Nanobody recognition of a bacterial PadR-type protein

The target, a bacterial protein containing a PadR transcription regulator N-terminal domain, has the sequence: MGQRDDQNANLIRGNTELLVLGVLRDGPAYGYSIAREIERRAQGVISLKQGSIYPLLYALEEDGLVSSEWSTPVRGERPRRMYRITESGLADLERRLDLFIRFSNAVRHVVPPLEEGS

The starting nanobody has the sequence: QVQLQESGGGLVQAGGSLRLSCAASGSNFRILFGGWYRQAPGKEREFVAGIALDGETFYADSVKGRFTISRDNAKNTVYLQMNSLKPEDTAVYYCAVEARIYATSPGEEDEVPEYWGQGTQVTVSS

Predicted complex (target, then binder):
Amino acid sequence: MGQRDDQNANLIRGNTELLVLGVLRDGPAYGYSIAREIERRAQGVISLKQGSIYPLLYALEEDGLVSSEWSTPVRGERPRRMYRITESGLADLERRLDLFIRFSNAVRHVVPPLEEGS
Amino acid sequence: QVQLQESGGGLVQAGGSLRLSCAASGSNFRILFGGWYRQAPGKEREFVAGIALDGETFYADSVKGRFTISRDNAKNTVYLQMNSLKPEDTAVYYCAVEARIYATSPGEEDEVPEYWGQGTQVTVSS
């Protein structure tokens, strides 16, 4: 695996983790709901496979940014983990969002939009 | 990517026992949740028992005290020990696992898909 490919994968994962924390800031949710909510809010710009959300949730939980408990969303179905953001997760979300906004602004200054017909 | 092989079903008299096995095979995976489900004719499929990676177990009320789920991580196998079987336990039993698939190439992410077995018939005669 090339170093540039590793850096790209880390960038994508970190930005997706920000989105997960953002959904959970608004309330607890099951993993399958988080993926659907991200796609709904992103209006089709971001597409996530439902199964790929769980490794992100496990990493966030390992880092103490989210917590989970078993809950049965529908009687007669299997139990699933309901996730919620922790106090550390809220602080981390605010830090990530601030950093993303600052980075986005810096990019526009370094690489301004091309002028039409210039 | 992960295949499930169920075994242990069959015909048994009421009060008897059966042990179902669900062996998972594949590369670079780990079972996070293993479960057994059943579907009787004309009824919807229902959850029977499940076991998480940390060993926590879950049972439908209808089977508590009679069924025991376990797992052998070295064999990637989930077991359902069914004791004190009743005719109403007659159903096709399905194994399903939630498995983490570890990425093997740069730029790929781990995934956590759910895999289902083909089902094994359990028939409990009175």

Residues are numbered sequentially along each chain, without an antibody numbering scheme. All structures and effects on binding described here come from computation rather than laboratory measurement.

The site has two neighbouring parts. In one, target W70, on a strand, and the loop from G76 to P79 face the nanobody's F33 (CDR1), A52, E56 and F58 (CDR2), and Y37 and F47 (framework). Target R78 in this loop forms salt bridges with E98 and E114 of CDR3. In the other, target K49 and the helical residues G51, S52, Y54, P55 and Y58 face CDR3 and L32 of CDR1. Each variant is made from the current lead, initially the starting nanobody, and compared with it.

1. In brief, F33V is predicted to be much worse. The nanobody's F33 rests against target W70, R78 and P79, linking the strand to the loop. With valine, the model finds no reliable binding arrangement. A short, branched side chain probably cannot cover the surface that the broad ring spans.

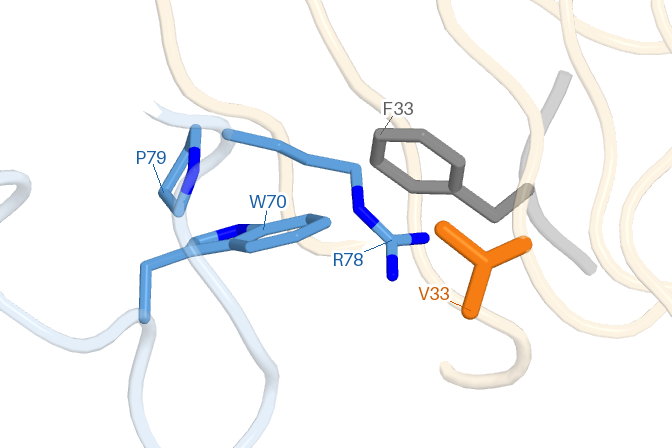
F33V beside target W70, R78 and P79, with the old side chain gray, the new one orange and target residues blue. Throughout, dashed lines are the polar contacts of just the one model drawn; the text counts only contacts that most of the models share.

2. F58Y appears to hurt predicted binding severely. The CDR2 phenylalanine lies against target W70 and P79, and with tyrosine the complex can no longer be modelled with confidence. Only a hydroxyl is added, which suggests that this position lacks either the room or a hydrogen-bond partner for it.

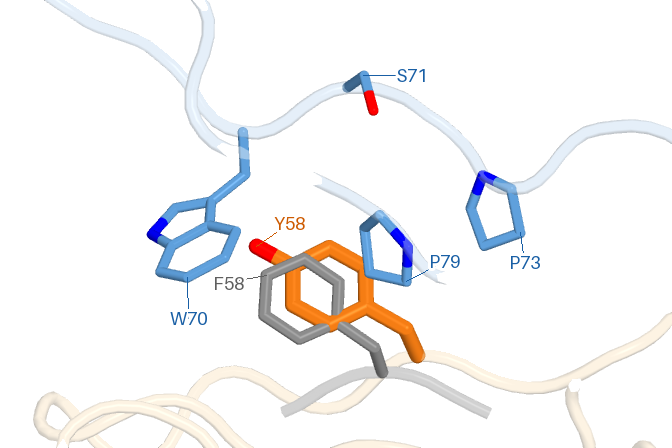
F58Y with target W70, S71, P73 and P79.

3. The modelled interaction of F33K/R100G is far weaker than that of the current lead. Lysine replaces the ring that meets target W70, R78 and P79, bringing positive charge near an arginine. Glycine removes a CDR3 side chain that only grazes target P55 and Y58. No dependable placement emerges. Losing the ring could suffice, given variant 1, but the two effects are not separated.

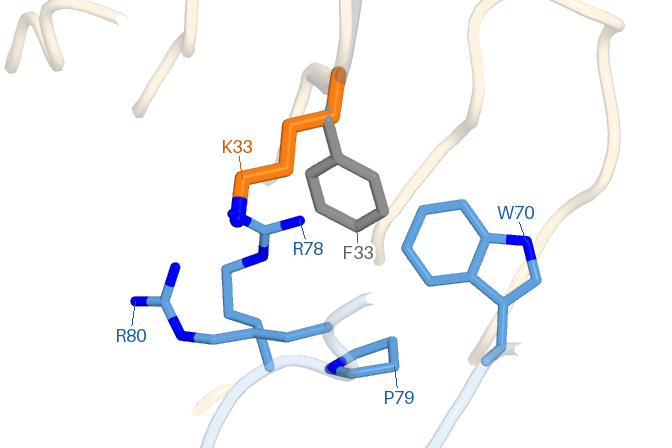
F33K with target W70, R78, P79 and R80, the variant superimposed on the earlier design's pose.

4. With S105M, the predicted verdict for binding is essentially no change. Neither serine nor methionine makes lasting contact with the target from this CDR3 position, so the added hydrophobic surface apparently has nothing to bury itself against. The starting nanobody remains the lead.

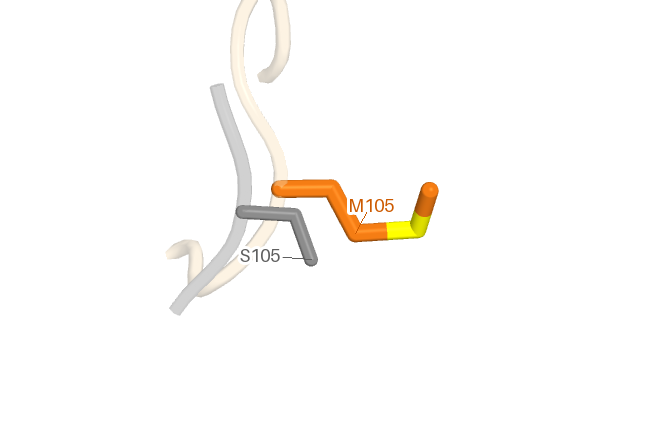
S105M, with no target residue near enough to be drawn.

5. S105Y/E111M is expected to bind about as strongly as the current lead. The nanobody shifts on the target, and Y105 reaches target Y54, P55 and Y58, where serine had no steady contact. M111 gives up the glutamate's salt bridge with target K49 and lies along Q50, G51 and Y54. New packing may offset the lost charge pair, and the variant is not retained.

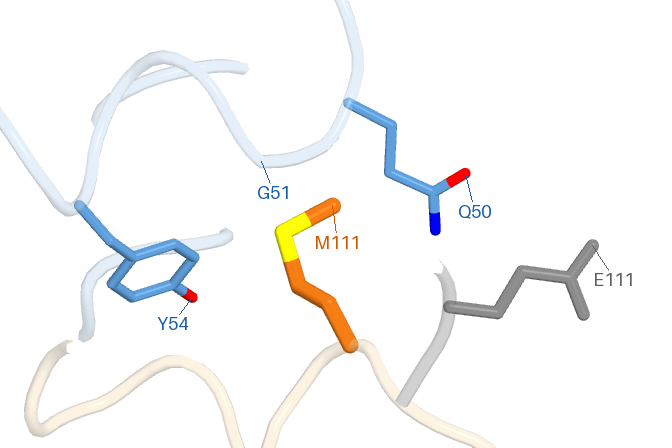
E111M with target Q50, G51 and Y54, the old binder superimposed on the new pose.

6. In a word, the prediction for E98D/D110E is better. Both CDR3 mutations keep their charge and their partner: the shorter D98 still pairs with target R78, and the longer E110 still touches target P55. Elsewhere, the nanobody's E56 loses its hydrogen bond to target W70. The acids may fit better at these lengths, but the contacts do not explain the gain or assign it to either. This variant becomes the lead.

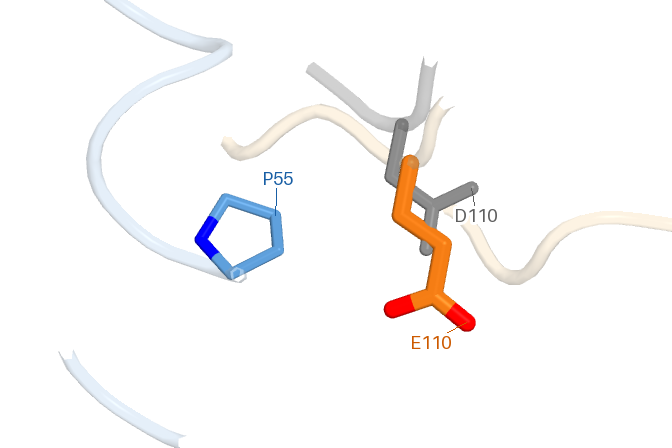
D110E beside target P55.

7. E56I/R100Y seems to matter little for predicted binding. Position 56 of the nanobody only brushes target W70, as glutamate or as isoleucine. Y100 lies against target P55 and Y58, whereas arginine in this lead meets only Y58, and the nanobody's E109 gains a hydrogen bond to target S52. These additions bring no net benefit, and the lead stands.

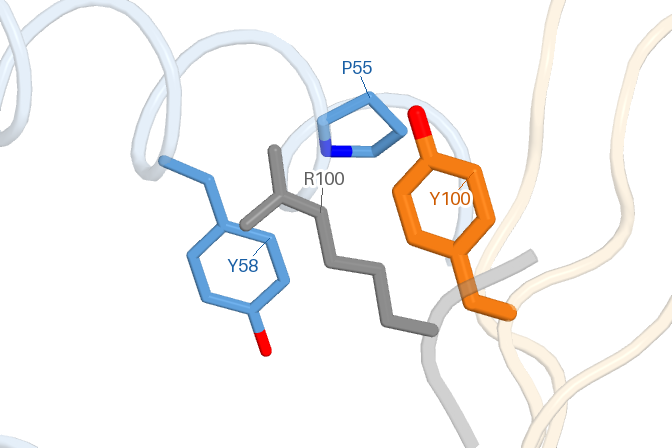
R100Y with target P55 and Y58.

8. The computed interaction of P113L gains strength over the current lead. Neither residue holds a steady contact with the target from this CDR3 position, so the effect is probably indirect: removing proline's backbone constraint may let the loop settle differently. The nanobody's E109 hydrogen-bonds to target S52, E111 meets target G51, and E56 recovers its hydrogen bond to target W70, although E114 loses its salt bridge with target R78. P113L is carried forward.

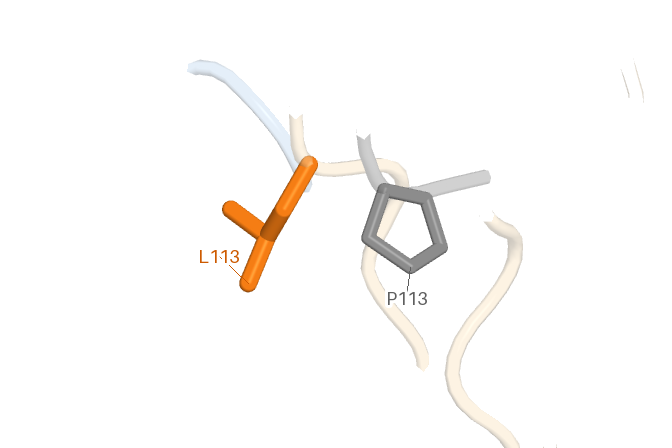
P113L, with no target residue within drawing range.

9. When F58Y is introduced into this lead, the predicted verdict is severe impairment. As in variant 2, phenylalanine sits against target W70 and P79, and tyrosine leaves the nanobody without a credible placement. The intervening CDR3 mutations evidently do not make the hydroxyl tolerable.

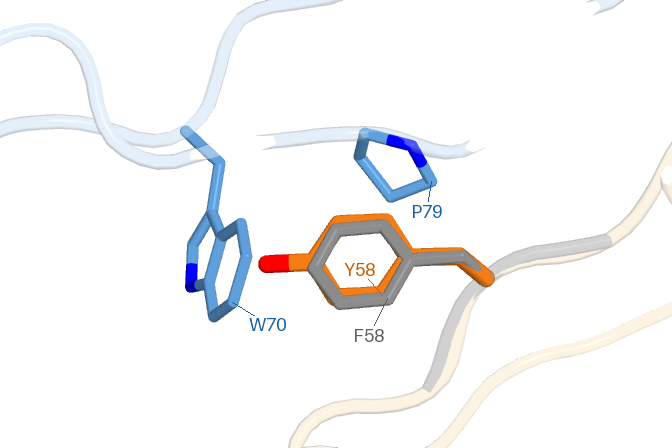
F58Y with target W70 and P79, the variant overlaid on the earlier design's pose.

10. D98V/E111D is modelled as binding far less strongly than the current lead. V98 cannot form the aspartate's salt bridge and scarcely reaches target R78, whereas D111 preserves both the pairing with target K49 and the contact with G51. The nanobody's E114 pairs with target R78 again, without rescuing the variant, and E109 loses its hydrogen bond to target S52. Removing the charge at 98 is the likelier cause, though it is not tested alone.

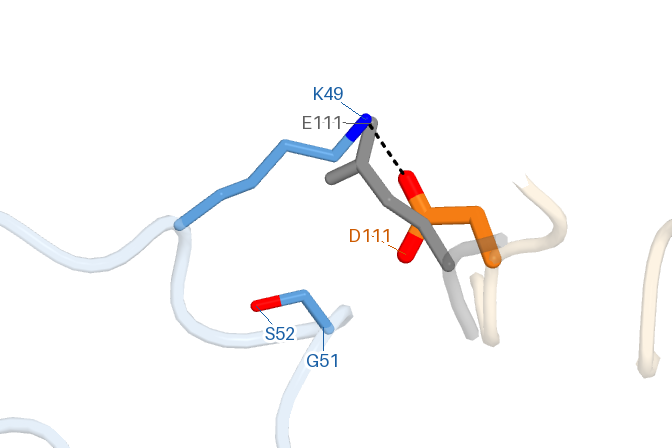
E111D with target K49, G51 and S52.

11. Summed up in a word, the forecast for L32D/R100Y is better. In CDR1, a nonpolar leucine contact with target Y58 becomes a hydrogen bond from aspartate. In CDR3, tyrosine rests against target P55 and Y58, which arginine hardly touches in this lead. The pair plausibly serves both the hydroxyl and the ring of the target tyrosine. R100Y brings no gain in variant 7, but its partner and background differ there, so neither mutation can take sole credit. Both enter the lead.

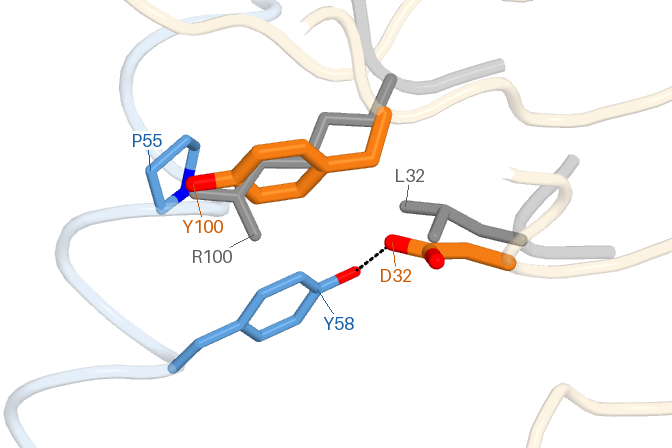
L32D and R100Y with target P55 and Y58.

12. F33I appears to hurt predicted binding. Isoleucine keeps the contact with target W70 but loses those with R78 and P79, while the nanobody's P106 picks up a contact with target D6. The penalty is milder than for valine in the starting design, yet hydrophobic character alone again seems a poor substitute for the ring's reach.

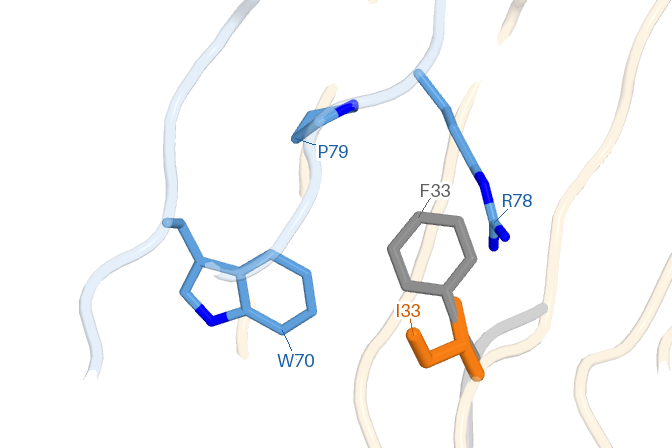
F33I with target W70, R78 and P79.

13. The predicted interaction of F58I/Y100F loses much of the current lead's strength. I58 still meets target W70 and P79 and adds P73, while F100 retains the tyrosine's contacts with target P55 and Y58. Among other rearrangements, the nanobody's F33 loses target R78, F47 loses target E77, and E109 loses target S52. A branched side chain at 58 may unsettle the hold on the target loop, although the missing hydroxyl at 100 could contribute.

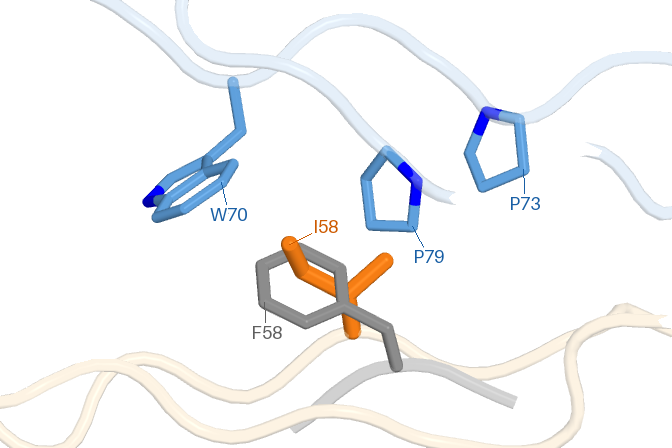
F58I with target W70, P73 and P79.

14. For F33D/E111R, the computed verdict on binding is impairment. D33 touches only target W70, giving up R78 and P79, and forms no salt bridge with the arginine. R111 stays against target G51 and S52 but trades the salt bridge with K49 for a hydrogen bond to the Q50 backbone. New contacts elsewhere, including the nanobody's E114 with target R78, do not compensate. Either mutation could account for the decline.

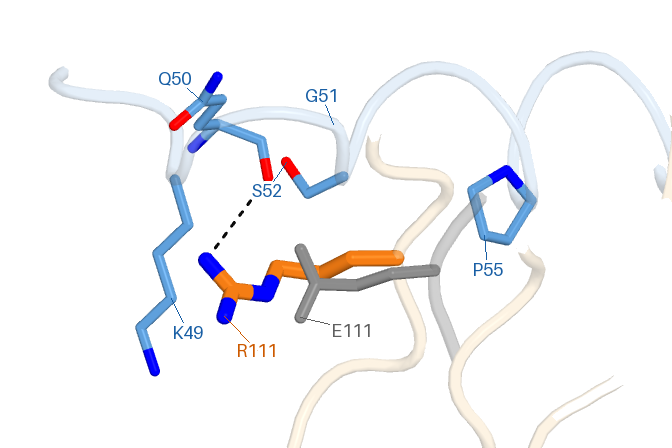
E111R with target K49, Q50, G51, S52 and P55.

15. F58S/V112T is expected to bind far more weakly than the current lead. Serine removes the ring that meets target W70 and P79. Threonine adds polarity where valine touches target Y54 and Y58 and forms a backbone hydrogen bond with G51. The model settles on no trustworthy complex. The sensitivity of nanobody position 58 offers a likely reason, leaving the effect of threonine unknown.

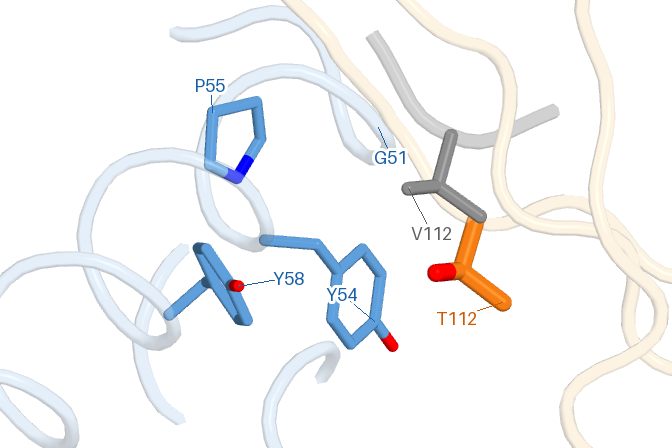
V112T with target G51, Y54, P55 and Y58.

16. In short, D32T/F58R is predicted to be much worse. T32 keeps the hydrogen bond to target Y58 and also rests against it. R58 touches target W70 and P73 and hydrogen-bonds to the S71 backbone, but loses P79. The nanobody's D54 and E56 gain salt bridges with target R81, while F47 loses its backbone hydrogen bond to target G76 and its contacts with E77 and R78. The new polar contacts seem not to repay this loosening of the loop, which more plausibly stems from the arginine.

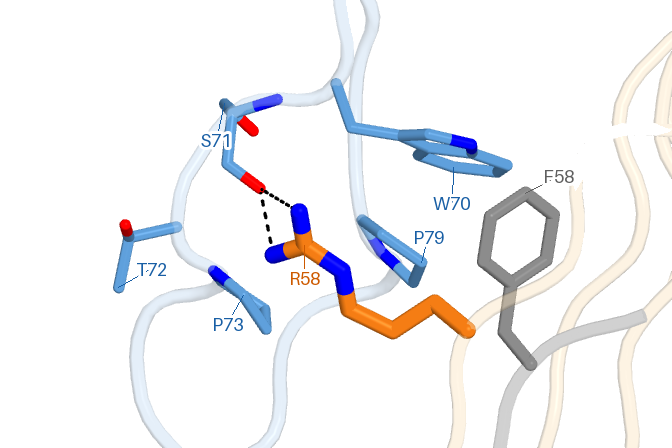
F58R with target W70, S71, T72, P73 and P79.

17. V112N appears to weaken predicted binding. Asparagine preserves the backbone hydrogen bond to target G51 and the contact with Y54, but replaces nonpolar contact with target Y58 by a hydrogen bond. The nanobody's E109 also loses touch with target S52. Beside two aromatic rings, the amide may not recover the cost of shedding its water.

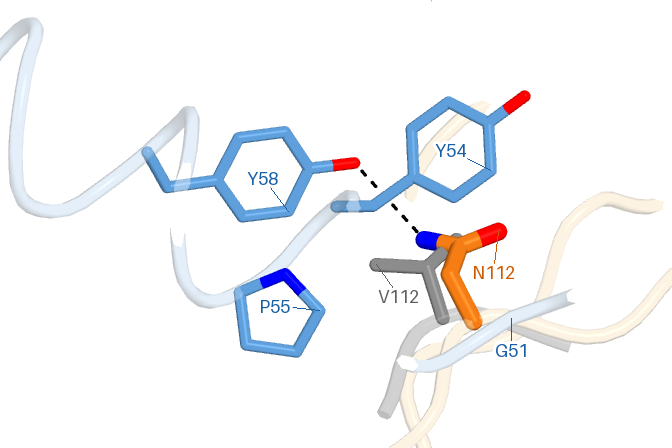
V112N with target G51, Y54, P55 and Y58.

The best design is variant 11, which carries L32D/E98D/R100Y/D110E/P113L. It is predicted to bind far better than the starting nanobody, with a confidently modelled interface. Its sequence is: QVQLQESGGGLVQAGGSLRLSCAASGSNFRIDFGGWYRQAPGKEREFVAGIALDGETFYADSVKGRFTISRDNAKNTVYLQMNSLKPEDTAVYYCAVDAYIYATSPGEEEEVLEYWGQGTQVTVSS

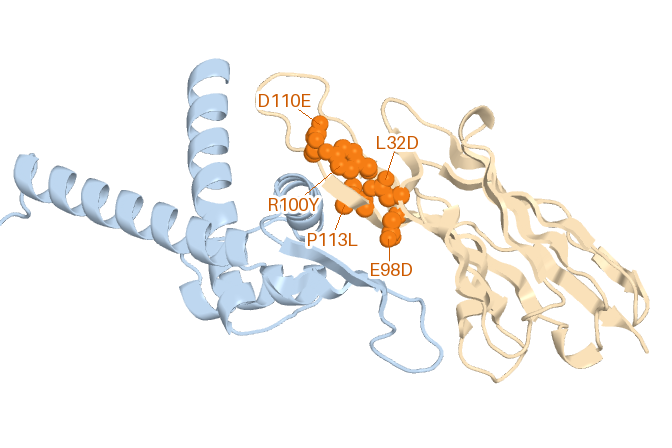
The whole final complex, with the target pale blue, the nanobody pale orange and side chains that differ from the start as orange spheres.

At target W70 and the G76–P79 loop, the predictions favor phenylalanine at nanobody positions 33 and 58, supported by Y37, F47 and A52, with an acid at 98 to pair with target R78. Every variant that replaces either phenylalanine fares worse, even with tyrosine at 58.

Along the target helix, they favor the combination of a hydrogen-bonding aspartate at 32 and tyrosine at 100 around target Y58 and P55, together with nonpolar valine at 112, whose backbone binds target G51. Glutamates at 109, 110 and 111 meet target S52, P55 and K49 respectively, although the salt bridge from 111 can be traded away in a shifted pose. Leucine is preferred to proline at 113, probably for the shape of the loop. The changes to avoid are replacing either phenylalanine, putting asparagine at 112, and probably removing the charge at 98. In these models, extra contacts elsewhere do not make up for a weakened hold on the target's R78 loop.